The binder covered a stretch of HolC, the chi subunit of DNA polymerase III from Pseudomonadota, where loops run alongside helices and a strand, presenting a mixture of aromatic, small and charged side chains. Nothing was tested in an assay, so all structures and effects on binding described here are a model's predictions.

Target sequence: MAEVSFYILPSESLEERYLFACKLIEKAYRSGSFCYVLTDSAEQSRTIDDLLWTFRAGSFIPHQIYTGEPPDIARDGVYAAGSPGASAATEKVILIGSLDAPEHWQKVLFNLSSRYPDVGPQTERILEILDNSETTKEAGRNRYRRYQQSGMPVTTHKDW

Starting binder, an 88-residue miniprotein: SELEEAKRKYPNLEAAVESLIEKKIFVGEGMTPEEAFAQIKELLLIYEAVRSKVIRRRIEFLLKQIRELFPDDPEVQAEVERLLREIQ

A model of the two together, with the target as the first chain:
């Protein structure tokens, strides 16, 4: 059953929200988890894509934008983390997109969108990252209720 | 050769990622053109060894940053364009 973590930043700053998301994504990548970053738009996806290169001097977190065709592991040398039988020549990448996560990228979901993500049977974690604006918090409360009604354990973090 | 050594050290992207993080390759304000291109040179060697689309995208991003840092330097602009063509 997926575990849901809500991170509510103390400020309304979108920039601080995105920087925090990049730090969590980096932590997940370094611990061996590959993830999908769900966004609301191509513009938001590009912002996160660029920020992952720059949020820390020398940042190198393998990532790319997803627009509906998952990487062909055999052809493009790319795969999801934890895929059995992945060769050493295959590149592990994080995907960022406004579509629902493709099958092999559903284990860890970072939600920067206003939408309820497509939760699959392989989903282990959902990280909800919110700024303190009322619009973002109200949409987040709706998703919070849906996660609880689906039987997922939900934890909220406010002091960090 | 340097390339032969790089191929032994970095047989794939996974082997390179930890080293790339440790090297802290970046481009920022206050650098001279020489300092900025030195960052690219090291990454280009690793790209020749690994030939990863991820490493190529990183190089492209850094080259675009260099282009923006030195907008009035025609030698920098020409070198950025040359390198962008080279990594295709």
């Amino acid at each position: 059953m997926a575990e849901v973590s809500f991170y509510i930043l103390p400020s309304e700053s979108l920039e601080e929200r995105y920087l925090f998301a990049c730090k969590l994504i980096e932590k997940a990548y370094r611990s061996g988890s590959f993830c999908y970053v769900l966004t609301d738009s191509a513009e938001q996806s590009r912002t996160i894509d660029d920020l992952l290169w720059t949020f820390r001097a020398g940042s190198f977190i393998p990532h790319q934008i997803y627009t509906g065709e998952p990487p062909d592991i055999a052809r493009d040398g790319v795969y999801a983390a934890g895929s059995p039988g992945a060769s050493a020549a295959t590149e592990k990448v994080i995907l960022i997109g406004s579509l629902d996560a493709p099958e092999h990228w559903q284990k860890v979901l970072f939600n920067l969108s206003s939408r309820y993500p497509d939760v699959g049977p392989q989903t282990e974690r959902i990280l909800e990252i919110l700024d303190n604006s009322e619009t973002t918090k109200e949409a987040g409360r709706n998703r919070y209720r849906r996660y609880q009604q689906s039987g997922m354990p939900v934890t909220t973090h406010k002091d960090w | 050769s340097e390339l032969e050594e790089a191929k032994r050290k970095y047989p794939n992207l996974e082997a390179a990622v930890e080293s790339l993080i440790e090297k802290k390759i970046f481009v920022g304000e206050g650098m001279t053109p020489e300092e900025a291109f030195a960052q690219i040179k090291e990454l280009l060697l690793i790209y020749e060894a690994v030939r990863s689309k991820v490493i190529r995208r990183r190089i492209e991003f850094l080259l675009k940053q260099i282009r923006e840092l030195f907008p009035d330097d025609p030698e920098v602009q020409a070198e950025v364009e040359r390198l962008l063509r080279e990594i295709q």

Each round made two mutations in the parent sequence, the best binder design up to that point. Because they came in pairs, neither could be credited or blamed alone.

Round 1 introduced Ile25Thr and Phe61Met, and the variant was expected to be a much weaker binder. The loop residue Ile25 had only grazed target Gly58, whereas Phe61, in the binder's fourth helix, had rested against target Asp50, Trp53 and Thr54. The variant could not be placed reliably, perhaps because flexible methionine was a poor substitute for a flat ring.

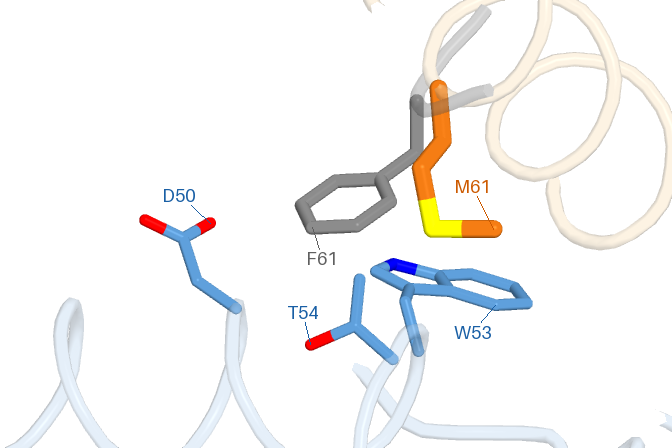
Phe61Met beside target Asp50, Trp53 and Thr54, with the old side chain gray, the new one orange and target residues blue. The close-ups each come from a single predicted structure, whose polar contacts are dashed; the text goes by what most predictions agree on, which may be fewer bonds.

Round 2 paired Leu13Lys with Val54Ile, giving a poorer predicted binder. Leu13, in the second helix, had lain against target Phe60 and Glu91; lysine kept only Glu91, without forming a salt bridge. In the fourth helix, Ile54 retained valine's contacts with target Phe60 and Pro62 and added Glu91. The binder shifted, possibly to accommodate the extra bulk.

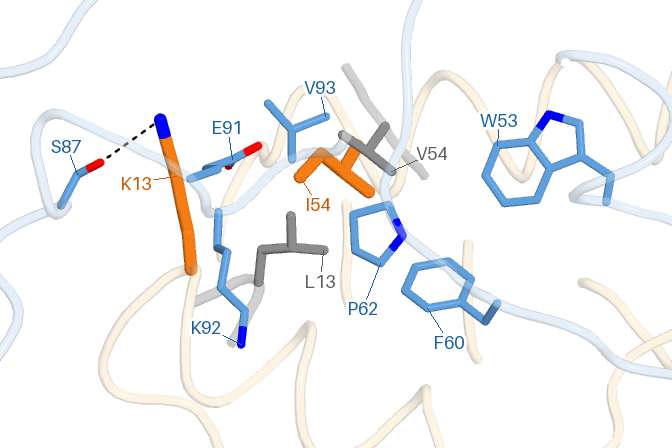
Val54Ile and Leu13Lys near target Phe60, Pro62 and Glu91.

With Glu14Lys and Val54Ala, round 3 produced a far poorer predicted binder. Position 14 made no consistent contact with either charge. Ala54 still touched target Pro62 but lost Phe60, and the binder moved, suggesting that a lone methyl group left this spot underfilled.

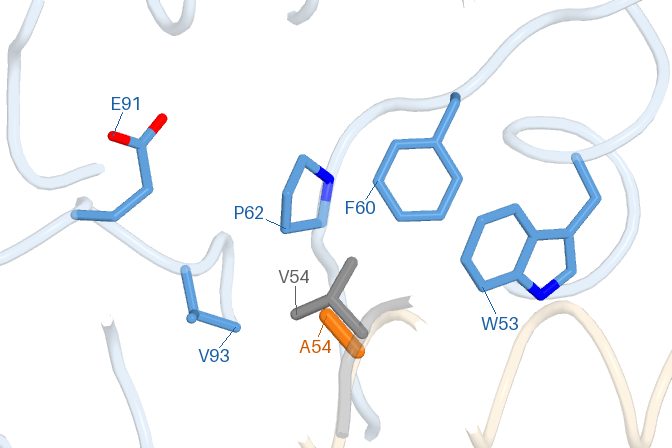
Val54Ala with target Phe60 and Pro62.

The round 4 variant, Lys24Gly with Phe61Tyr, was expected to be a weaker binder. Loop position 24 skimmed target Gly58 before and after. Tyr61 held on to target Trp53 but lost Asp50 and Thr54, and binder Ser52 lost its hydrogen bond to target Glu91. Even an added hydroxyl may have unsettled the ring.

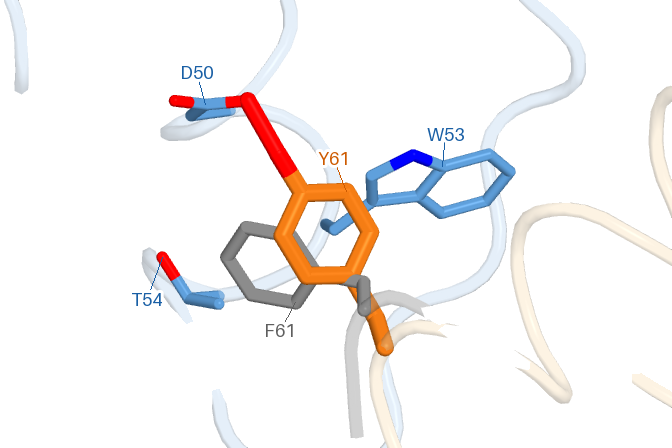
Phe61Tyr against target Asp50, Trp53 and Thr54.

Leu13Gln and Phe26Leu made a poorer predicted binder in round 5. Gln13 hydrogen-bonded to target Glu91 but gave up Phe60, while Leu26 lost the hold that the loop's phenylalanine had on target Ala57. As the binder shifted, its Ile21 met target Phe60, but its Val17 left Pro62, and its Arg57 and Arg58 lost hydrogen bonds to the backbone of target His63 and Ser59, respectively. The gains apparently did not cover the losses.

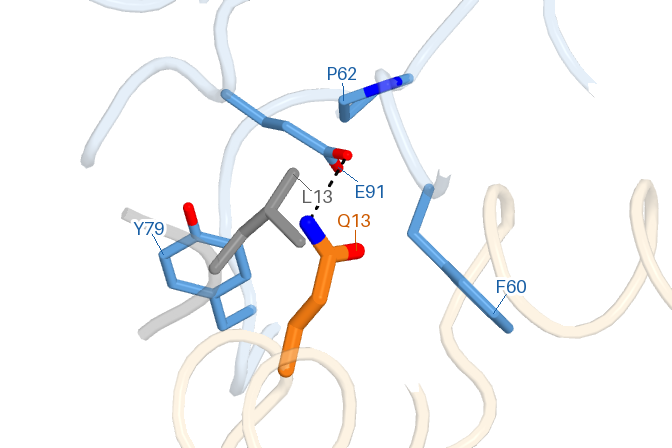
Leu13Gln near target Phe60 and Glu91.

Round 6 tried Glu18Gln with Phe26Gln, and the result was expected to be a much weaker binder. No dependable binding arrangement emerged. Glu18, in the second helix, had only brushed target Arg30, though neutralizing it could have removed some attraction. Polar glutamine probably also replaced the ring against target Ala57 poorly.

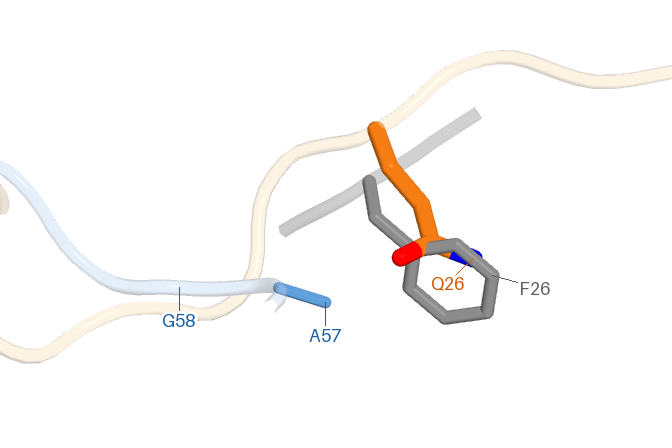
Phe26Gln beside target Ala57 and Gly58.

Val54Leu and Arg58Val followed in round 7, yielding a far poorer predicted binder whose placement was uncertain. From the fourth helix, Arg58 had hydrogen-bonded to the backbone of target Trp53 and Ser59 while lying against Trp53 and Phe60. Valine has neither that reach nor side-chain hydrogen-bond donors. Leucine, longer and differently branched than Val54, may also have crowded target Phe60 and Pro62.

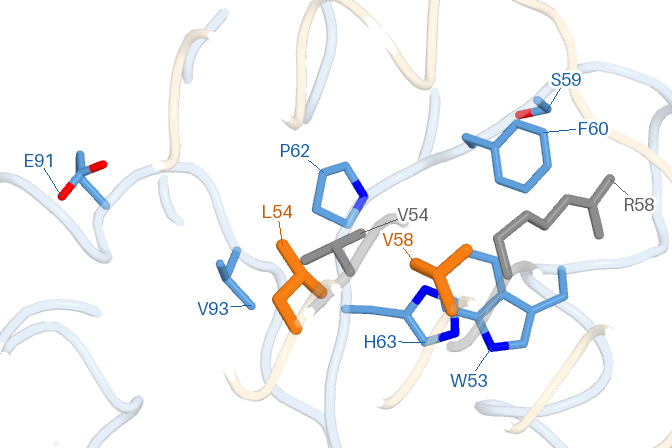
Val54Leu and Arg58Val among target Trp53, Ser59, Phe60 and Pro62.

In round 8, Arg58Asn with Phe61Trp was likewise expected to be a much weaker binder, and no convincing complex formed. Both original residues had leaned on target Trp53. Asparagine was probably too short to reproduce arginine's backbone bonds, and tryptophan may have been too large for phenylalanine's place.

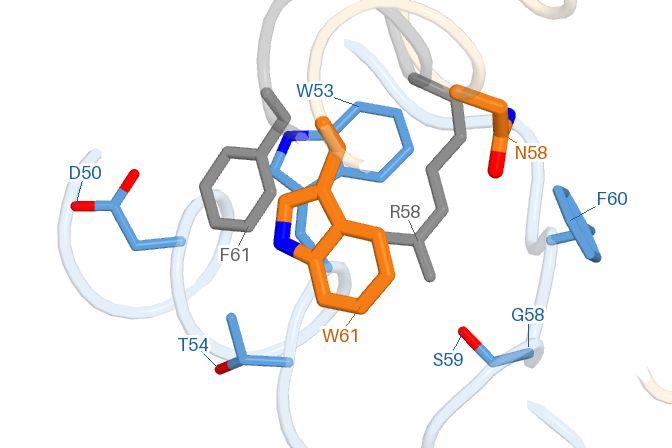
Arg58Asn and Phe61Trp around target Trp53, Thr54 and Ser59.

Round 9 combined Val17Trp and Arg58Gln into a far poorer predicted binder, again without a trustworthy position on the target. Val17, in the second helix, had sat against target Phe60 and Pro62, where an indole might not fit. Glutamine reaches further than asparagine but still lacks arginine's charged group with its several donors.

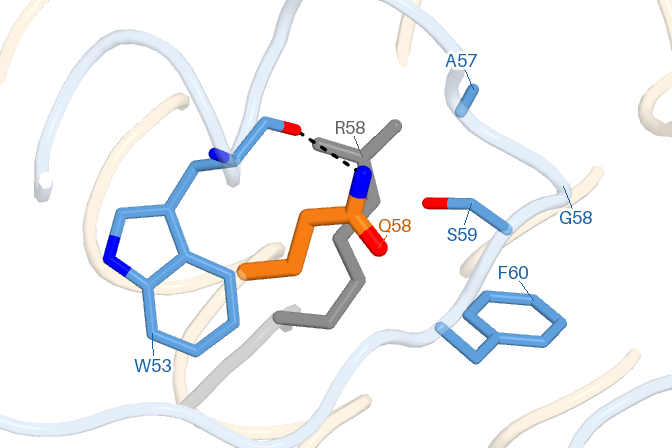
Arg58Gln near target Trp53, Ser59 and Phe60.

The round 10 pair, Ile21Arg and Phe26Glu, gave a poorer predicted binder. Ile21, in the second helix, had lightly touched target Arg30, Gly58 and Phe60. Arginine brought a positive charge close to that Arg30, presumably causing repulsion, while Glu26 kept only a faint contact with target Ala57.

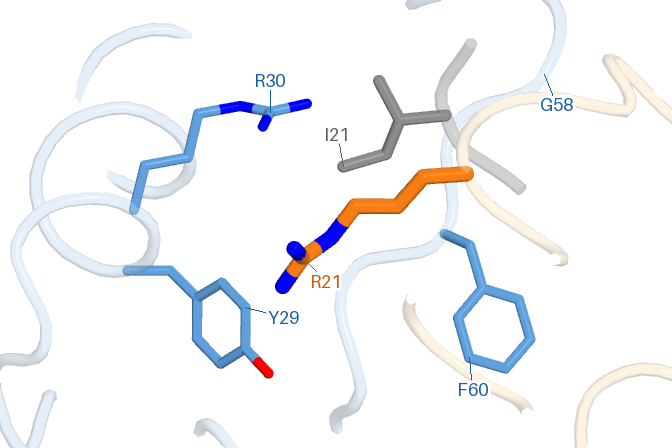
Ile21Arg near target Tyr29, Arg30 and Phe60.

Round 11 brought Leu13Asn and Ile21Gln, and this variant was expected to be a stronger binder. Asn13 left target Phe60 and only grazed Ala89 and Glu91. Gln21, however, settled against target Phe60 and hydrogen-bonded to its backbone and to Tyr29, so a neutral amide seemed to suit a spot beside a positive charge. Binder Val54 also gained contact with target Glu91. Both mutations entered the parent sequence.

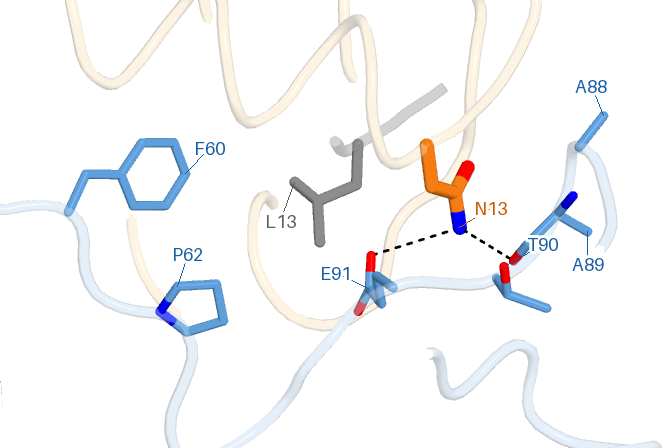
Leu13Asn near target Phe60, Ala89 and Glu91.

Asn12Leu and Asn13Val, in round 12, resulted in a poorer predicted binder. The loop residue Asn12 had brushed target Ala88, and leucine made no lasting contact. Val13 skimmed target Ala88 and Glu91, about as loosely as asparagine had touched that loop. Such faint contacts did little to explain the decline.

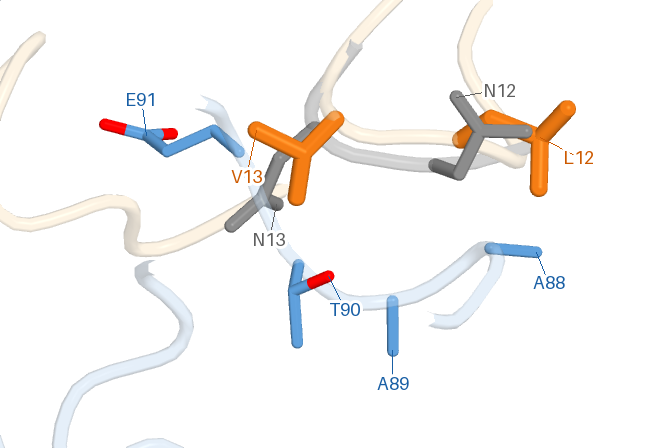
Asn13Val and Asn12Leu beside target Ala88, Ala89 and Glu91.

Round 13 tested Gly28Ser with Val54Thr and gave a better predicted binder. Loop position 28 had no stable target contact either way. Threonine, shaped much like valine, preserved the packing against target Phe60 and Pro62 and added a hydrogen bond to Glu91, a plausible benefit where nonpolar surface meets a charge. Although binder Gln21 lost its bond to target Tyr29, both mutations were carried forward.

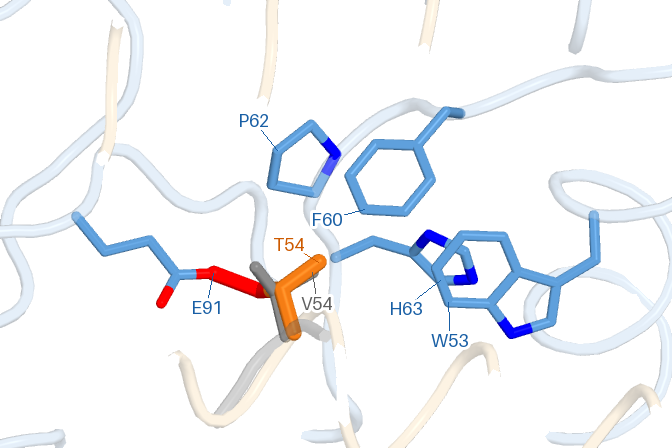
Val54Thr with target Phe60, Pro62 and Glu91.

The variant from round 14, carrying Asn12Ser and Val17Ile, was expected to be a stronger binder. Ser12 nestled against target Ala88, which the parent's asparagine no longer touched consistently. Ile17 kept target Phe60 and Pro62 and reached Glu91, suggesting room for one more carbon. Binder Asn13 now formed a backbone-to-backbone hydrogen bond with target Ala88, bonded to the backbone of Ala89 and packed against it. This became the parent sequence.

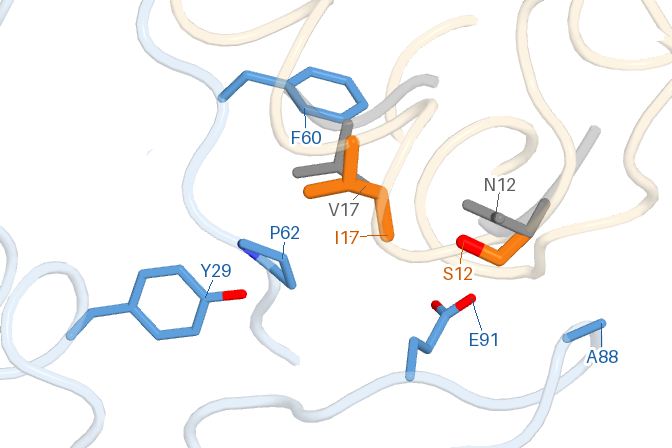
Val17Ile and Asn12Ser near target Phe60, Pro62, Ala88 and Glu91.

Round 15 introduced Lys53Pro and Ile87Val, leaving a comparable predicted binder. Near the start of the fourth helix, Pro53 traded lysine's salt bridge with target Asp76 for packing against Val78 and Glu91. Position 87, in the fifth helix, had no regular contact before or after. Binder Arg57 gained a hydrogen bond to the backbone of target His63, while binder Glu14 and Arg58 lost theirs to target Lys92 and Ser59. The exchanges seemingly balanced, and the parent sequence stayed.

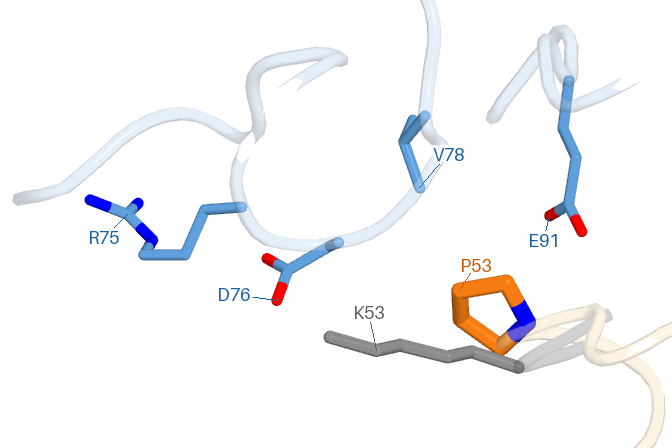
Lys53Pro near target Asp76, Val78 and Glu91.

With Asn13Tyr and Glu14Arg, the round 16 variant was expected to be a much weaker binder, and it found no reliable placement. In the parent, Asn13 had hydrogen-bonded to target Ala88, Ala89 and Glu91, and Glu14 had lain against Glu91 while bonding to the backbone of Lys92. A bulky ring and a reversed charge probably disrupted this network.

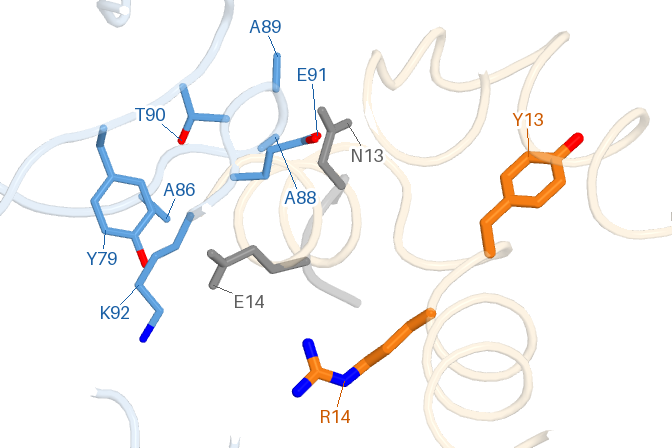
Asn13Tyr and Glu14Arg, overlaid on the parent's binding position, beside target Ala88, Ala89, Glu91 and Lys92.

Round 17 paired Phe26Ala with Lys53Arg, producing a poorer predicted binder. Arg53 kept the salt bridge to target Asp76, packed against it and hydrogen-bonded to Gln64. Binder Arg57 exchanged its own bond to Gln64 for a salt bridge with target Asp49 and a bond to the His63 backbone. But Ala26 lost target Ala57, and binder Arg58 lost its bond to target Ser59. The added polar contacts apparently failed to compensate.

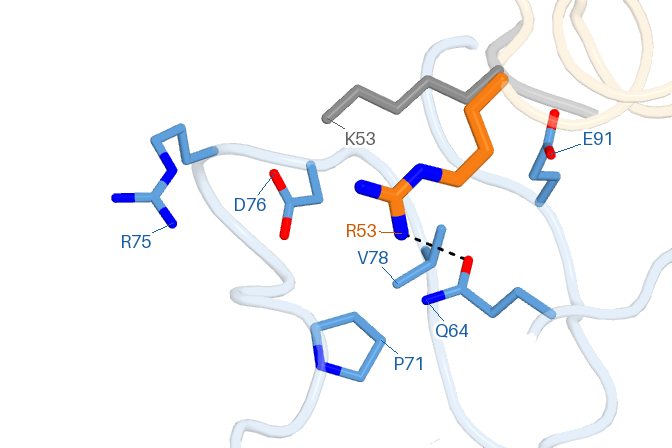
Lys53Arg near target Gln64 and Asp76.

The best design overall came from round 14 and carried Asn12Ser, Leu13Asn, Val17Ile, Ile21Gln, Gly28Ser and Val54Thr. It was expected to be a much stronger binder than the starting design, and its interface was modelled with confidence.

Final sequence: SELEEAKRKYPSNEAAIESLQEKKIFVSEGMTPEEAFAQIKELLLIYEAVRSKTIRRRIEFLLKQIRELFPDDPEVQAEVERLLREIQ

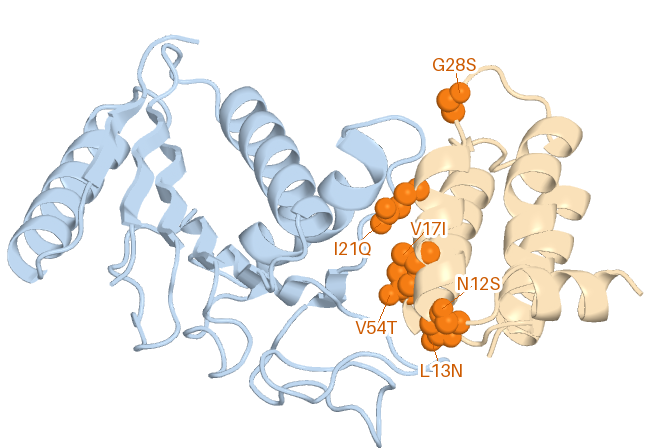
The final complex, with the target pale blue, the binder pale orange and side chains that differ from the start as orange spheres.

The predictions favored a binder that surrounded target Phe60, using Ile17, Leu20, Gln21, Leu43, Thr54, Ile55 and Arg58. Binder positions 17 and 54, which also covered target Pro62, appeared to want compact side chains branched close to the backbone. Isoleucine suited 17, and threonine suited 54, where it also bonded to target Glu91. Variants with tryptophan at 17, or alanine, isoleucine or leucine at 54, fared worse.

Binder Arg58 and Phe61 against target Trp53, and binder Phe26 against target Ala57, looked worth preserving: every variant replacing one was a poorer predicted binder, although each also carried a second mutation.

Around the edges, the predictions favored small polar residues at binder positions 12 and 13 along the target's Ala88 to Glu91 loop, glutamate at 14 and a neutral amide at 21. Binder Lys53's salt bridge to target Asp76 seemed replaceable. The changes to avoid, on these predictions, were positive charge at binder position 21 beside target Arg30, lysine or arginine at 14, long or bulky side chains at 13, and any loss of the central arginine or the two phenylalanine rings.